Target, a 2Fe-2S iron-sulfur cluster binding domain-containing protein from Cytophagales (possibly a single domain of it): MSIHRANITVTVLYEGREHVLRTYTHEYRSLMALIYDKLYVVNFGDCKGIGRCGTCHVRLPEDAEETLLIRSGNEPNTLGKMTGVLPTSRLSCHMPIDERLHALRVEIMQDEEPGLY

Starting binder, a nanobody: QVQLVESGGGLVQPGGSLRLSCAASRSISDLYAVGWYRQAPGKERESVASHPYYSSPKYADSVKGRFTISRDNAKNTVYLQMNSLKPEDTAVYYCTTTERRTFETSWGQGTQVTVSS

Backbone model:
Amino acid sequence: MSIHRANITVTVLYEGREHVLRTYTHEYRSLMALIYDKLYVVNFGDCKGIGRCGTCHVRLPEDAEETLLIRSGNEPNTLGKMTGVLPTSRLSCHMPIDERLHALRVEIMQDEEPGLY
Amino acid sequence: QVQLVESGGGLVQPGGSLRLSCAASRSISDLYAVGWYRQAPGKERESVASHPYYSSPKYADSVKGRFTISRDNAKNTVYLQMNSLKPEDTAVYYCTTTERRTFETSWGQGTQVTVSS
Repeated sequence: MSIHRANITVTVLYEGREHVLRTYTHEYRSLMALIYDKLYVVNFGDCKGIGRCGTCHVRLPEDAEETLLIRSGNEPNTLGKMTGVLPTSRLSCHMPIDERLHALRVEIMQDEEPGLY
Repeated sequence: QVQLVESGGGLVQPGGSLRLSCAASRSISDLYAVGWYRQAPGKERESVASHPYYSSPKYADSVKGRFTISRDNAKNTVYLQMNSLKPEDTAVYYCTTTERRTFETSWGQGTQVTVSS
């Protein structure tokens, strides 16, 4: 039955480039897992969401839907220990892939401010 | 919405040079990046060069050492200097700007570059 599956496209900004990632609901457990599988970002997603998930840090657009900005589980504690966290920062390991992510554009953050490299 | 107009494309012999220009319709002072993409017939669009605002330019491996991206923020113009052109560089070239806050990317209409003897 196709009703349980929705095609999802996420555009990931990394090193000034767009990476269009295509998936569907239930293919990956999280946005972190999708990015990890499709992109070669050094040290991305090294932790399993246990106080060390800062390597899966992404920034959402300032006009992102409010429900996408709600942090869950241990995410606020982990982000609170990090530098370079912005109001729209999320840990991608805490972002399940559902229809709200379709057409979302995100920036990969690596505990440093954009443009420091 | 920002309008981008490319110019400077054309027909050139192998080994030749072209300089592409991209004029933006208004000031774009708060960007994530500017860039150039290309699409050859029957192929997917690919990044050629990107210039994140706070780090050095990035280039596709196939153009490193031959192409140079630059920008003139006072004139709202982005450039691509293309040297040592090869038939494989034949494509439509698109200028892009990506907003820092929303990550929206504006695309030009494209300019044709044809490298042929």

The site spans the target's strands and turn at L13–E18, the stretch R59–D63, the strand R105–E107 and the loop that follows it. Numbering is sequential along each chain and follows no antibody scheme. Every substitution is in the binder, and each mutant is compared with the baseline, the best design so far. Structures and binding effects are predictions rather than measurements, and may be mistaken.

## Mutant 1

Problem: What happens to affinity with S to Y at position 50 and E to D at position 104?

Solution: Predicted affinity holds steady, and the baseline stays. Binder S50 hydrogen-bonds to the backbone of target E15. Y50 instead bonds to target E107 and reaches L116 as the pose shifts, while binder Y32 loses contact with target L13 and G16. These gains and losses may cancel. Position 104 only grazes the target either way.

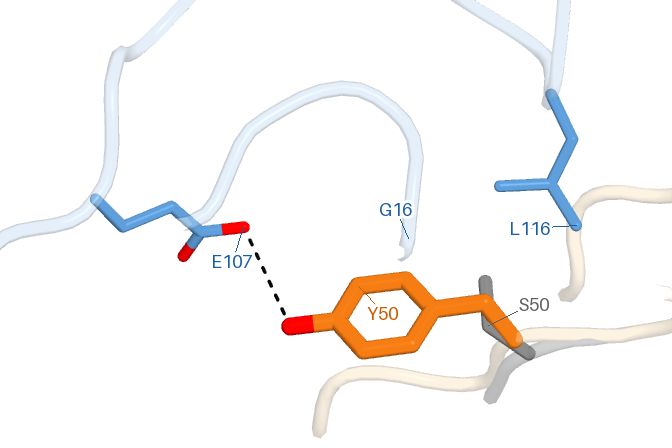
S to Y at position 50 near target G16, E107 and L116, with the old binder overlaid on the new pose (old side chain gray, new orange, target blue). In every panel, a dashed line is a polar contact in that particular model; only those that persist from model to model count as bonds in the text.

## Mutant 2

Problem: Should I worry that Y to V at position 54 and T to E at position 105 might wreck binding?

Solution: Yes, binding is predicted to worsen greatly, and no reliable pose emerges. Binder Y54 hardly meets the target, but T105 hydrogen-bonds to target E18 and R105. A longer, negative side chain may fit poorly beside E18, though neither substitution is tested alone.

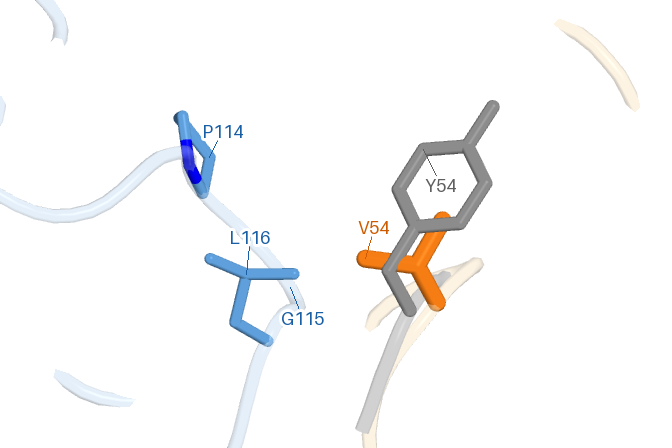
Y to V at position 54, overlaid on the earlier pose near target P114, G115 and L116.

## Mutant 3

Problem: Does K to Y at position 58 give better affinity than the baseline has?

Solution: No, predicted affinity is about equal, so the baseline stays. Binder K58 rests against target E15, whereas Y58 rests against target R17, which loses its contact with binder S47. This looks like an even trade.

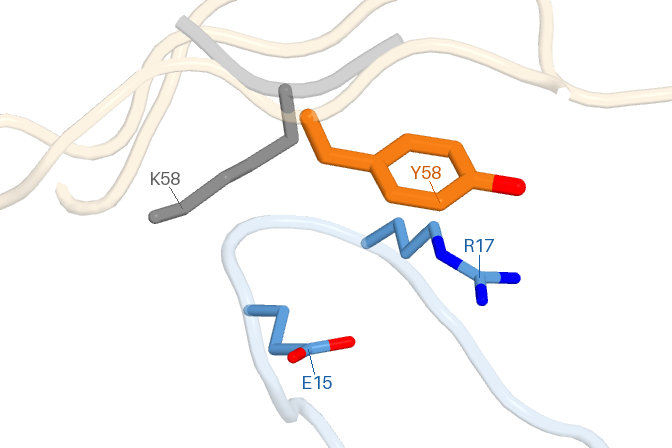
K to Y at position 58, with target E15 and R17.

## Mutant 4

Problem: Evaluate S to R at position 55 together with E to K at position 104.

Solution: This mutant probably outperforms the baseline, and both substitutions carry forward. Binder S55 only brushes target Y117. R55 lies against target Q110 and E113, hydrogen-bonds to the D111 backbone and forms a salt bridge with E113. A long, positive side chain plausibly suits this acidic loop. Binder K104 only skims target D63 and R105, but its charge reversal may also contribute.

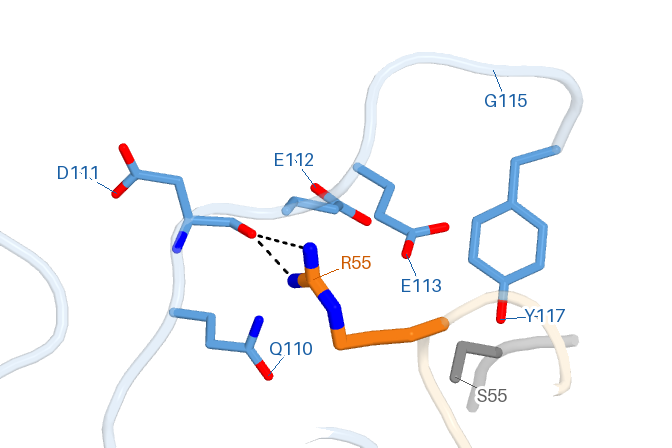
S to R at position 55, beside target Q110–E113.

## Mutant 5

Problem: What happens to affinity with T to F at position 98 and R to W at position 100?

Solution: Predicted affinity falls sharply, and the binder cannot be placed with confidence. In the baseline, its T98 grazes target L13 and its R100 backbone hydrogen-bonds to target R59. Large rings may crowd or reshape this binding loop, CDR3, and either could be responsible.

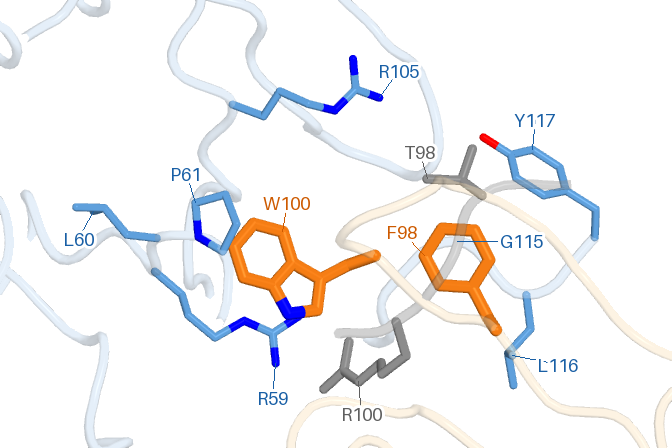
T to F at position 98 and R to W at position 100, with target R59–P61, R105 and G115–Y117.

## Mutant 6

Problem: Should I worry about E to N at position 99 with R to Y at position 100?

Solution: Yes, predicted binding is far worse, with no dependable pose. Binder E99 has no lasting target contact, and R100 bonds to target R59 through its backbone, which tyrosine could also offer. The contacts do not explain the loss, although replacing R100 is a feature shared with mutant 5.

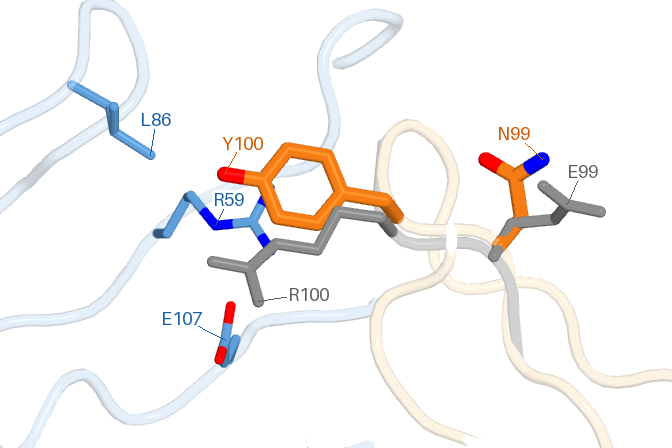
E to N at position 99 and R to Y at position 100, with target R59, L86 and E107.

## Mutant 7

Problem: Do S to L at position 50 and R to K at position 101 improve affinity?

Solution: No, predicted affinity is much poorer, and the pose is uncertain. Leucine lacks the hydroxyl that binder S50 offers the target E15 backbone. Lysine keeps the charge of binder R101 but may not reproduce its packing and salt bridge with target E62. Either loss could matter.

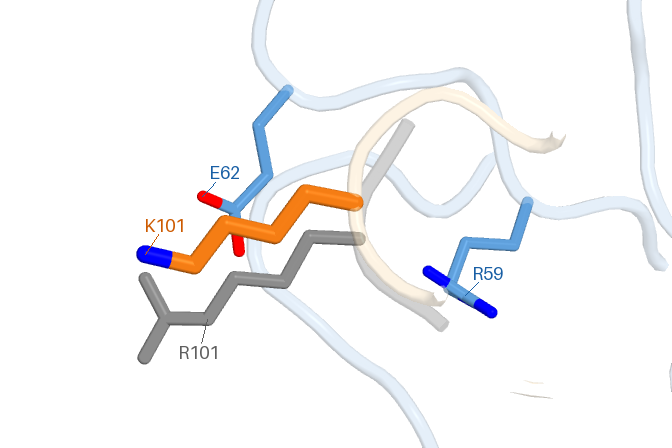
R to K at position 101, with target R59 and E62.

## Mutant 8

Problem: Evaluate Y to V at position 32 against the baseline.

Solution: It probably underperforms. Binder Y32, in CDR1, sits against target L13, G16 and E107 and hydrogen-bonds to the Y14 and G16 backbones. Valine is short, has no hydroxyl and scarcely reaches the target. Hydrogen bonds from CDR3 to target R59 and R105 also drop away, suggesting that the tyrosine helps seat neighboring loops.

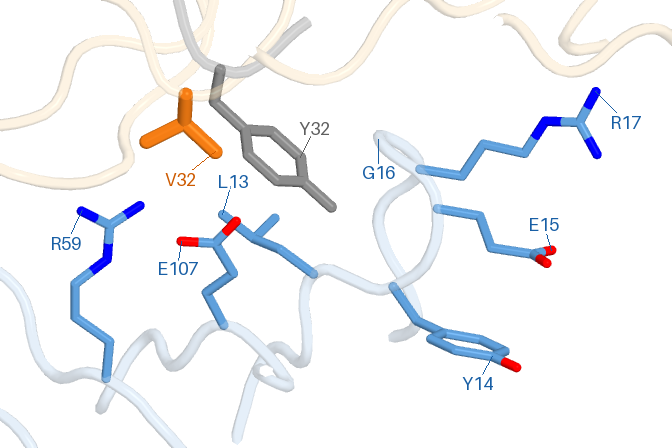
Y to V at position 32, with target L13–R17, R59 and E107.

## Mutant 9

Problem: What happens to affinity with Y to K at position 32?

Solution: Predicted affinity falls steeply, leaving no trustworthy pose. Lysine has length and could in principle pair with target E107, but its flexible, charged chain apparently cannot replace a flat ring against target L13 and G16.

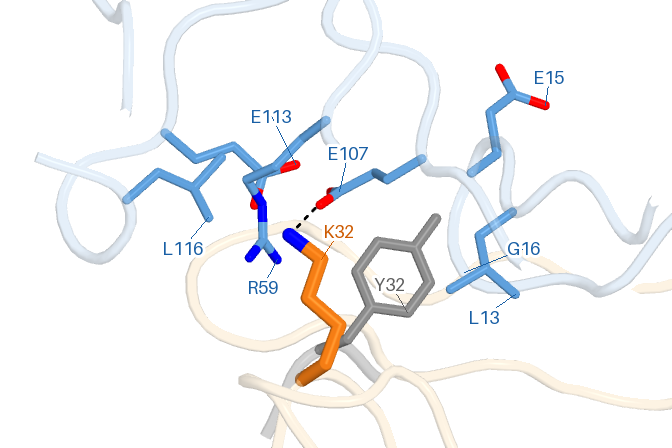
Y to K at position 32, near target L13, G16, R59 and E107.

## Mutant 10

Problem: Should I worry that Y to N at position 32 might damage binding?

Solution: Yes, binding is predicted to be far worse. Binder N32 hydrogen-bonds to target R59 and E107 but gives up the ring's packing. The pose shifts, and binder A33, S47 and S50 lose contacts with target E15–R17. New polar bonds seem a poor exchange for the fit around this turn.

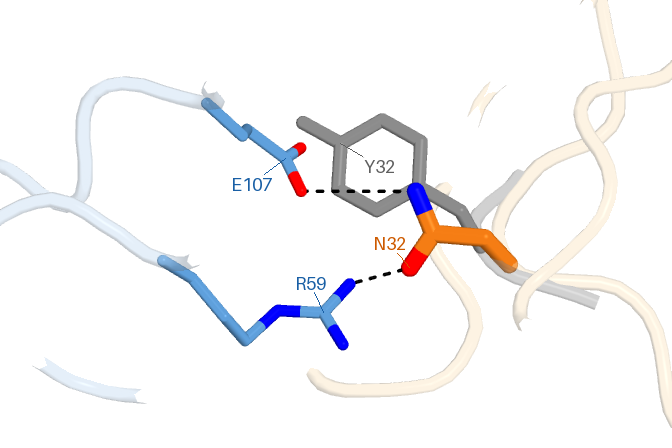
Y to N at position 32 near target R59 and E107, with the old binder overlaid on the new pose.

## Mutant 11

Problem: Do R to S at position 55 and E to N at position 99 give better affinity?

Solution: No, predicted affinity is poorer. Serine gives up binder R55's contacts with target Q110, D111 and E113, while position 99 makes no stable contact before or after. Losing the arginine is the likelier cause, though an indirect effect of N99 remains possible.

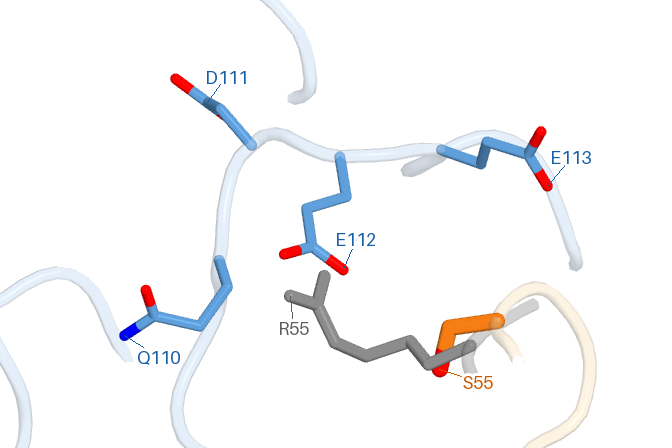
R to S at position 55, beside target Q110–E113.

## Mutant 12

Problem: Evaluate A to L at position 33 together with F to I at position 103.

Solution: The mutant probably underperforms by a wide margin, and no convincing pose is found. Binder A33 lies against target G16, where leucine may not have room. Binder F103 nestles among target L13, R59–P61 and R105–E107, where isoleucine's branch near the backbone may fit badly. The effects cannot be separated.

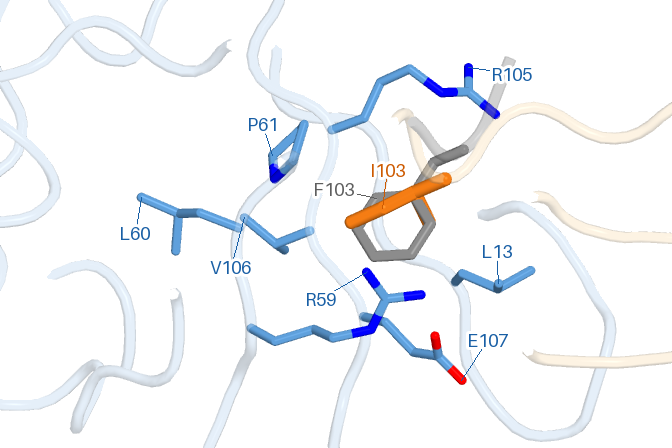
F to I at position 103, among target L13, R59–P61 and R105–E107.

## Mutant 13

Problem: What happens to affinity with K to Y at position 58 and T to I at position 98?

Solution: Predicted affinity rises, and this becomes the baseline. Binder Y58 trades lysine's salt bridges with target E15 and E113 for packing across E15 and R17. Binder I98 presses against target L13, which threonine only grazed. Since Y58 alone changes little in mutant 3, this hydrophobic contact is a plausible source of the gain, although that comparison uses an earlier baseline.

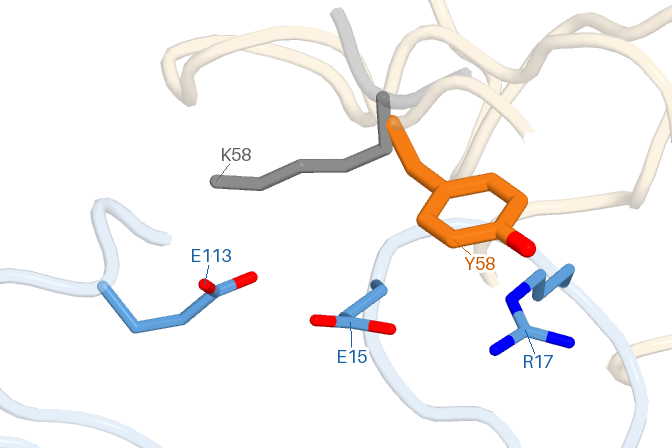
K to Y at position 58, with target E15, R17 and E113.

## Mutant 14

Problem: Should I worry about Y to R at position 54?

Solution: No, it seems to leave predicted binding alone, and the baseline keeps Y54. Neither side chain holds a steady target contact here. Extra positive charge apparently adds little without a partner.

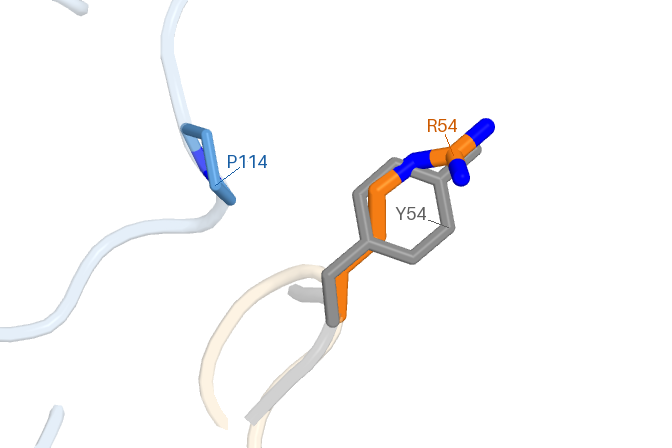
Y to R at position 54, near target P114.

## Mutant 15

Problem: Does F to L at position 103 give better affinity than the baseline has?

Solution: Yes, predicted affinity is better, and L103 carries forward. Leucine retains the packing with target L13, R59, P61 and R105–E107 and the backbone hydrogen bond to R105, but no longer meets L60. A close approach between the positive charges of binder R100 and target R59 disappears, as does binder R55's bond to the target Q110 backbone. Reduced repulsion or an easier fit may help, but the contacts do not settle it.

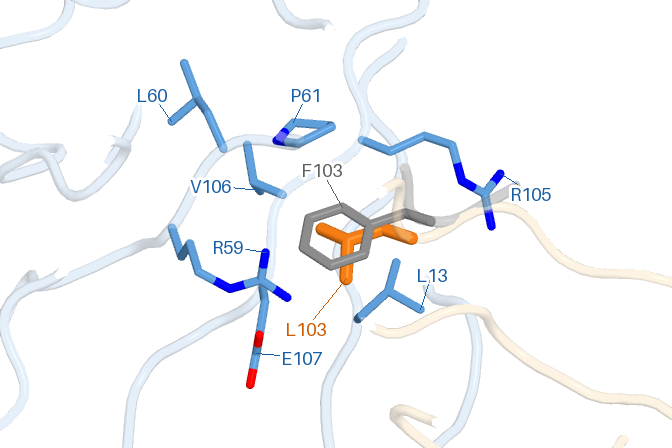
F to L at position 103, among target L13, R59–P61 and R105–E107.

## Mutant 16

Problem: Evaluate R to E at position 100 together with L to Q at position 103.

Solution: The mutant probably falls far below the baseline. Binder E100 keeps the backbone bond to target R59. Binder Q103 adds hydrogen bonds to the target R59 and V106 backbones but loses packing against R59 and E107, and contacts elsewhere with target E15 and E18 vanish. Burying a polar amide may cost more than its bonds repay, though the charge reversal at position 100 could also be responsible.

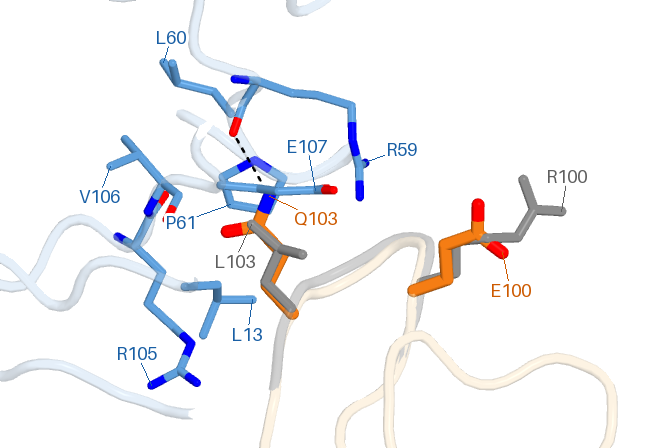
R to E at position 100 and L to Q at position 103, with target L13, R59–P61 and R105–E107.

## Mutant 17

Problem: What happens to affinity with R to W at position 55?

Solution: Predicted affinity falls sharply. Tryptophan leans on target E15 and Q110 but loses the E113 salt bridge and the D111 backbone bond. Binder Y37 and S50 also lose their bonds to the target E18 and E15 backbones. This lone substitution suggests that bulk cannot replace arginine's charge and hydrogen bonding.

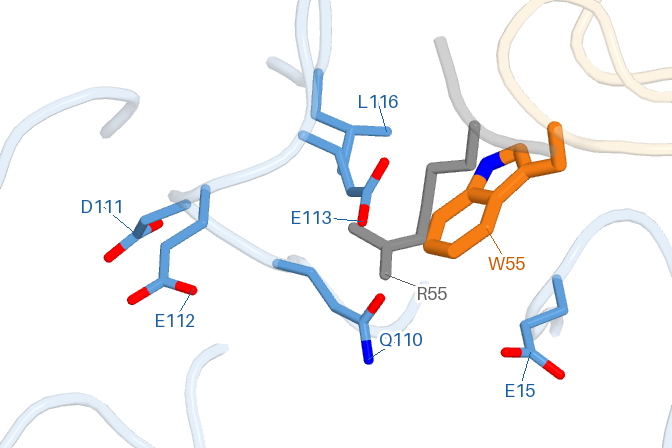
R to W at position 55, with target E15 and Q110–E113.

## Mutant 18

Problem: Should I worry about R to P at position 55 with T to R at position 105?

Solution: Yes, binding is predicted to worsen. Proline lets go of the acidic loop and only brushes target E15. The new arginine at binder position 105 replaces threonine's hydrogen bonds with a salt bridge to target E18, but sits near the target's own positive R105. Both the lost loop contacts and this repulsion may contribute.

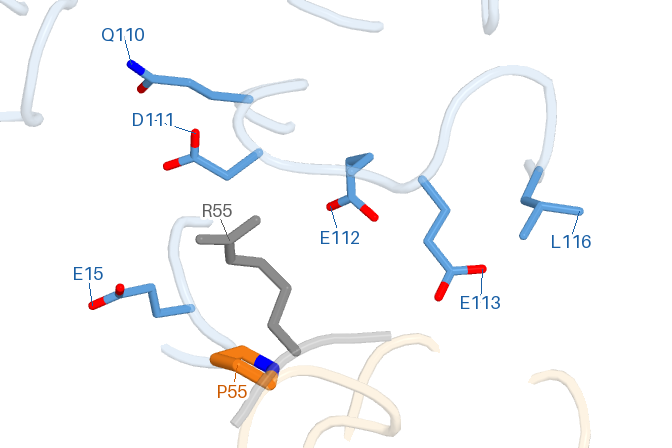
R to P at position 55, with target E15 and Q110–E113.

## Mutant 19

Problem: Does T to Y at position 105 improve affinity?

Solution: No, predicted affinity is far poorer, with no credible pose. Binder T105 hydrogen-bonds to target E18 and R105. Tyrosine also has a hydroxyl, but its ring probably carries that group too far out to bridge them.

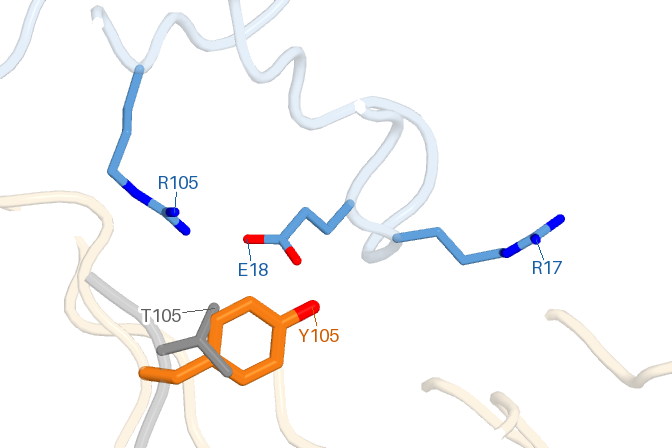
T to Y at position 105, with target R17, E18 and R105.

## What the predictions favor

The best design is mutant 15: QVQLVESGGGLVQPGGSLRLSCAASRSISDLYAVGWYRQAPGKERESVASHPYYRSPYYADSVKGRFTISRDNAKNTVYLQMNSLKPEDTAVYYCTTIERRTLKTSWGQGTQVTVSS

It carries R55, Y58, I98, L103 and K104, has a confidently modelled interface and is predicted to bind far better than the start.

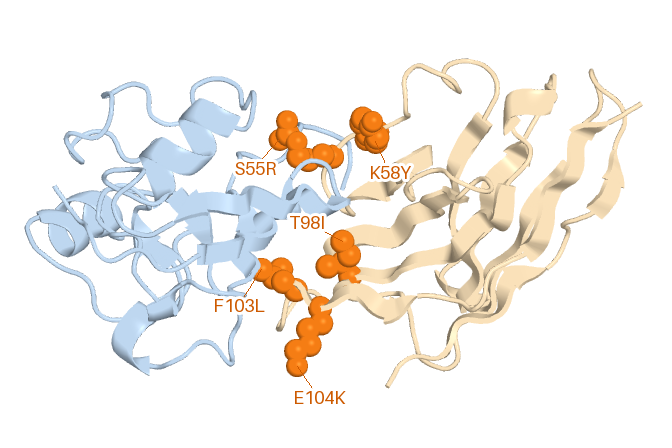
The final complex, with the target pale blue, the binder pale orange and side chains that differ from the start as orange spheres.

Around target L13 and its neighboring strands, the predictions favor close packing from the binder: tyrosine at 32, leucine over phenylalanine at 103, and probably isoleucine at 98. Along target E15–R17, the best design keeps small A33 and S50 and adds Y58, though tyrosine at 50 also appears tolerated.

On the target's acidic loops, they favor positive side chains that reach a partner, most clearly binder R55 with target E113. The final model also pairs binder R101 with target E62 and binder K104 with target D63, though neither is tested alone. Between target E18 and R105, a small, polar threonine at binder position 105 fares best.

The predictions disfavor short or charged replacements for binder Y32, uncharged ones for R55 and larger ones for T105. With less certainty, because the substitutions come in pairs, they also argue against replacing R100 or putting a polar side chain at 103.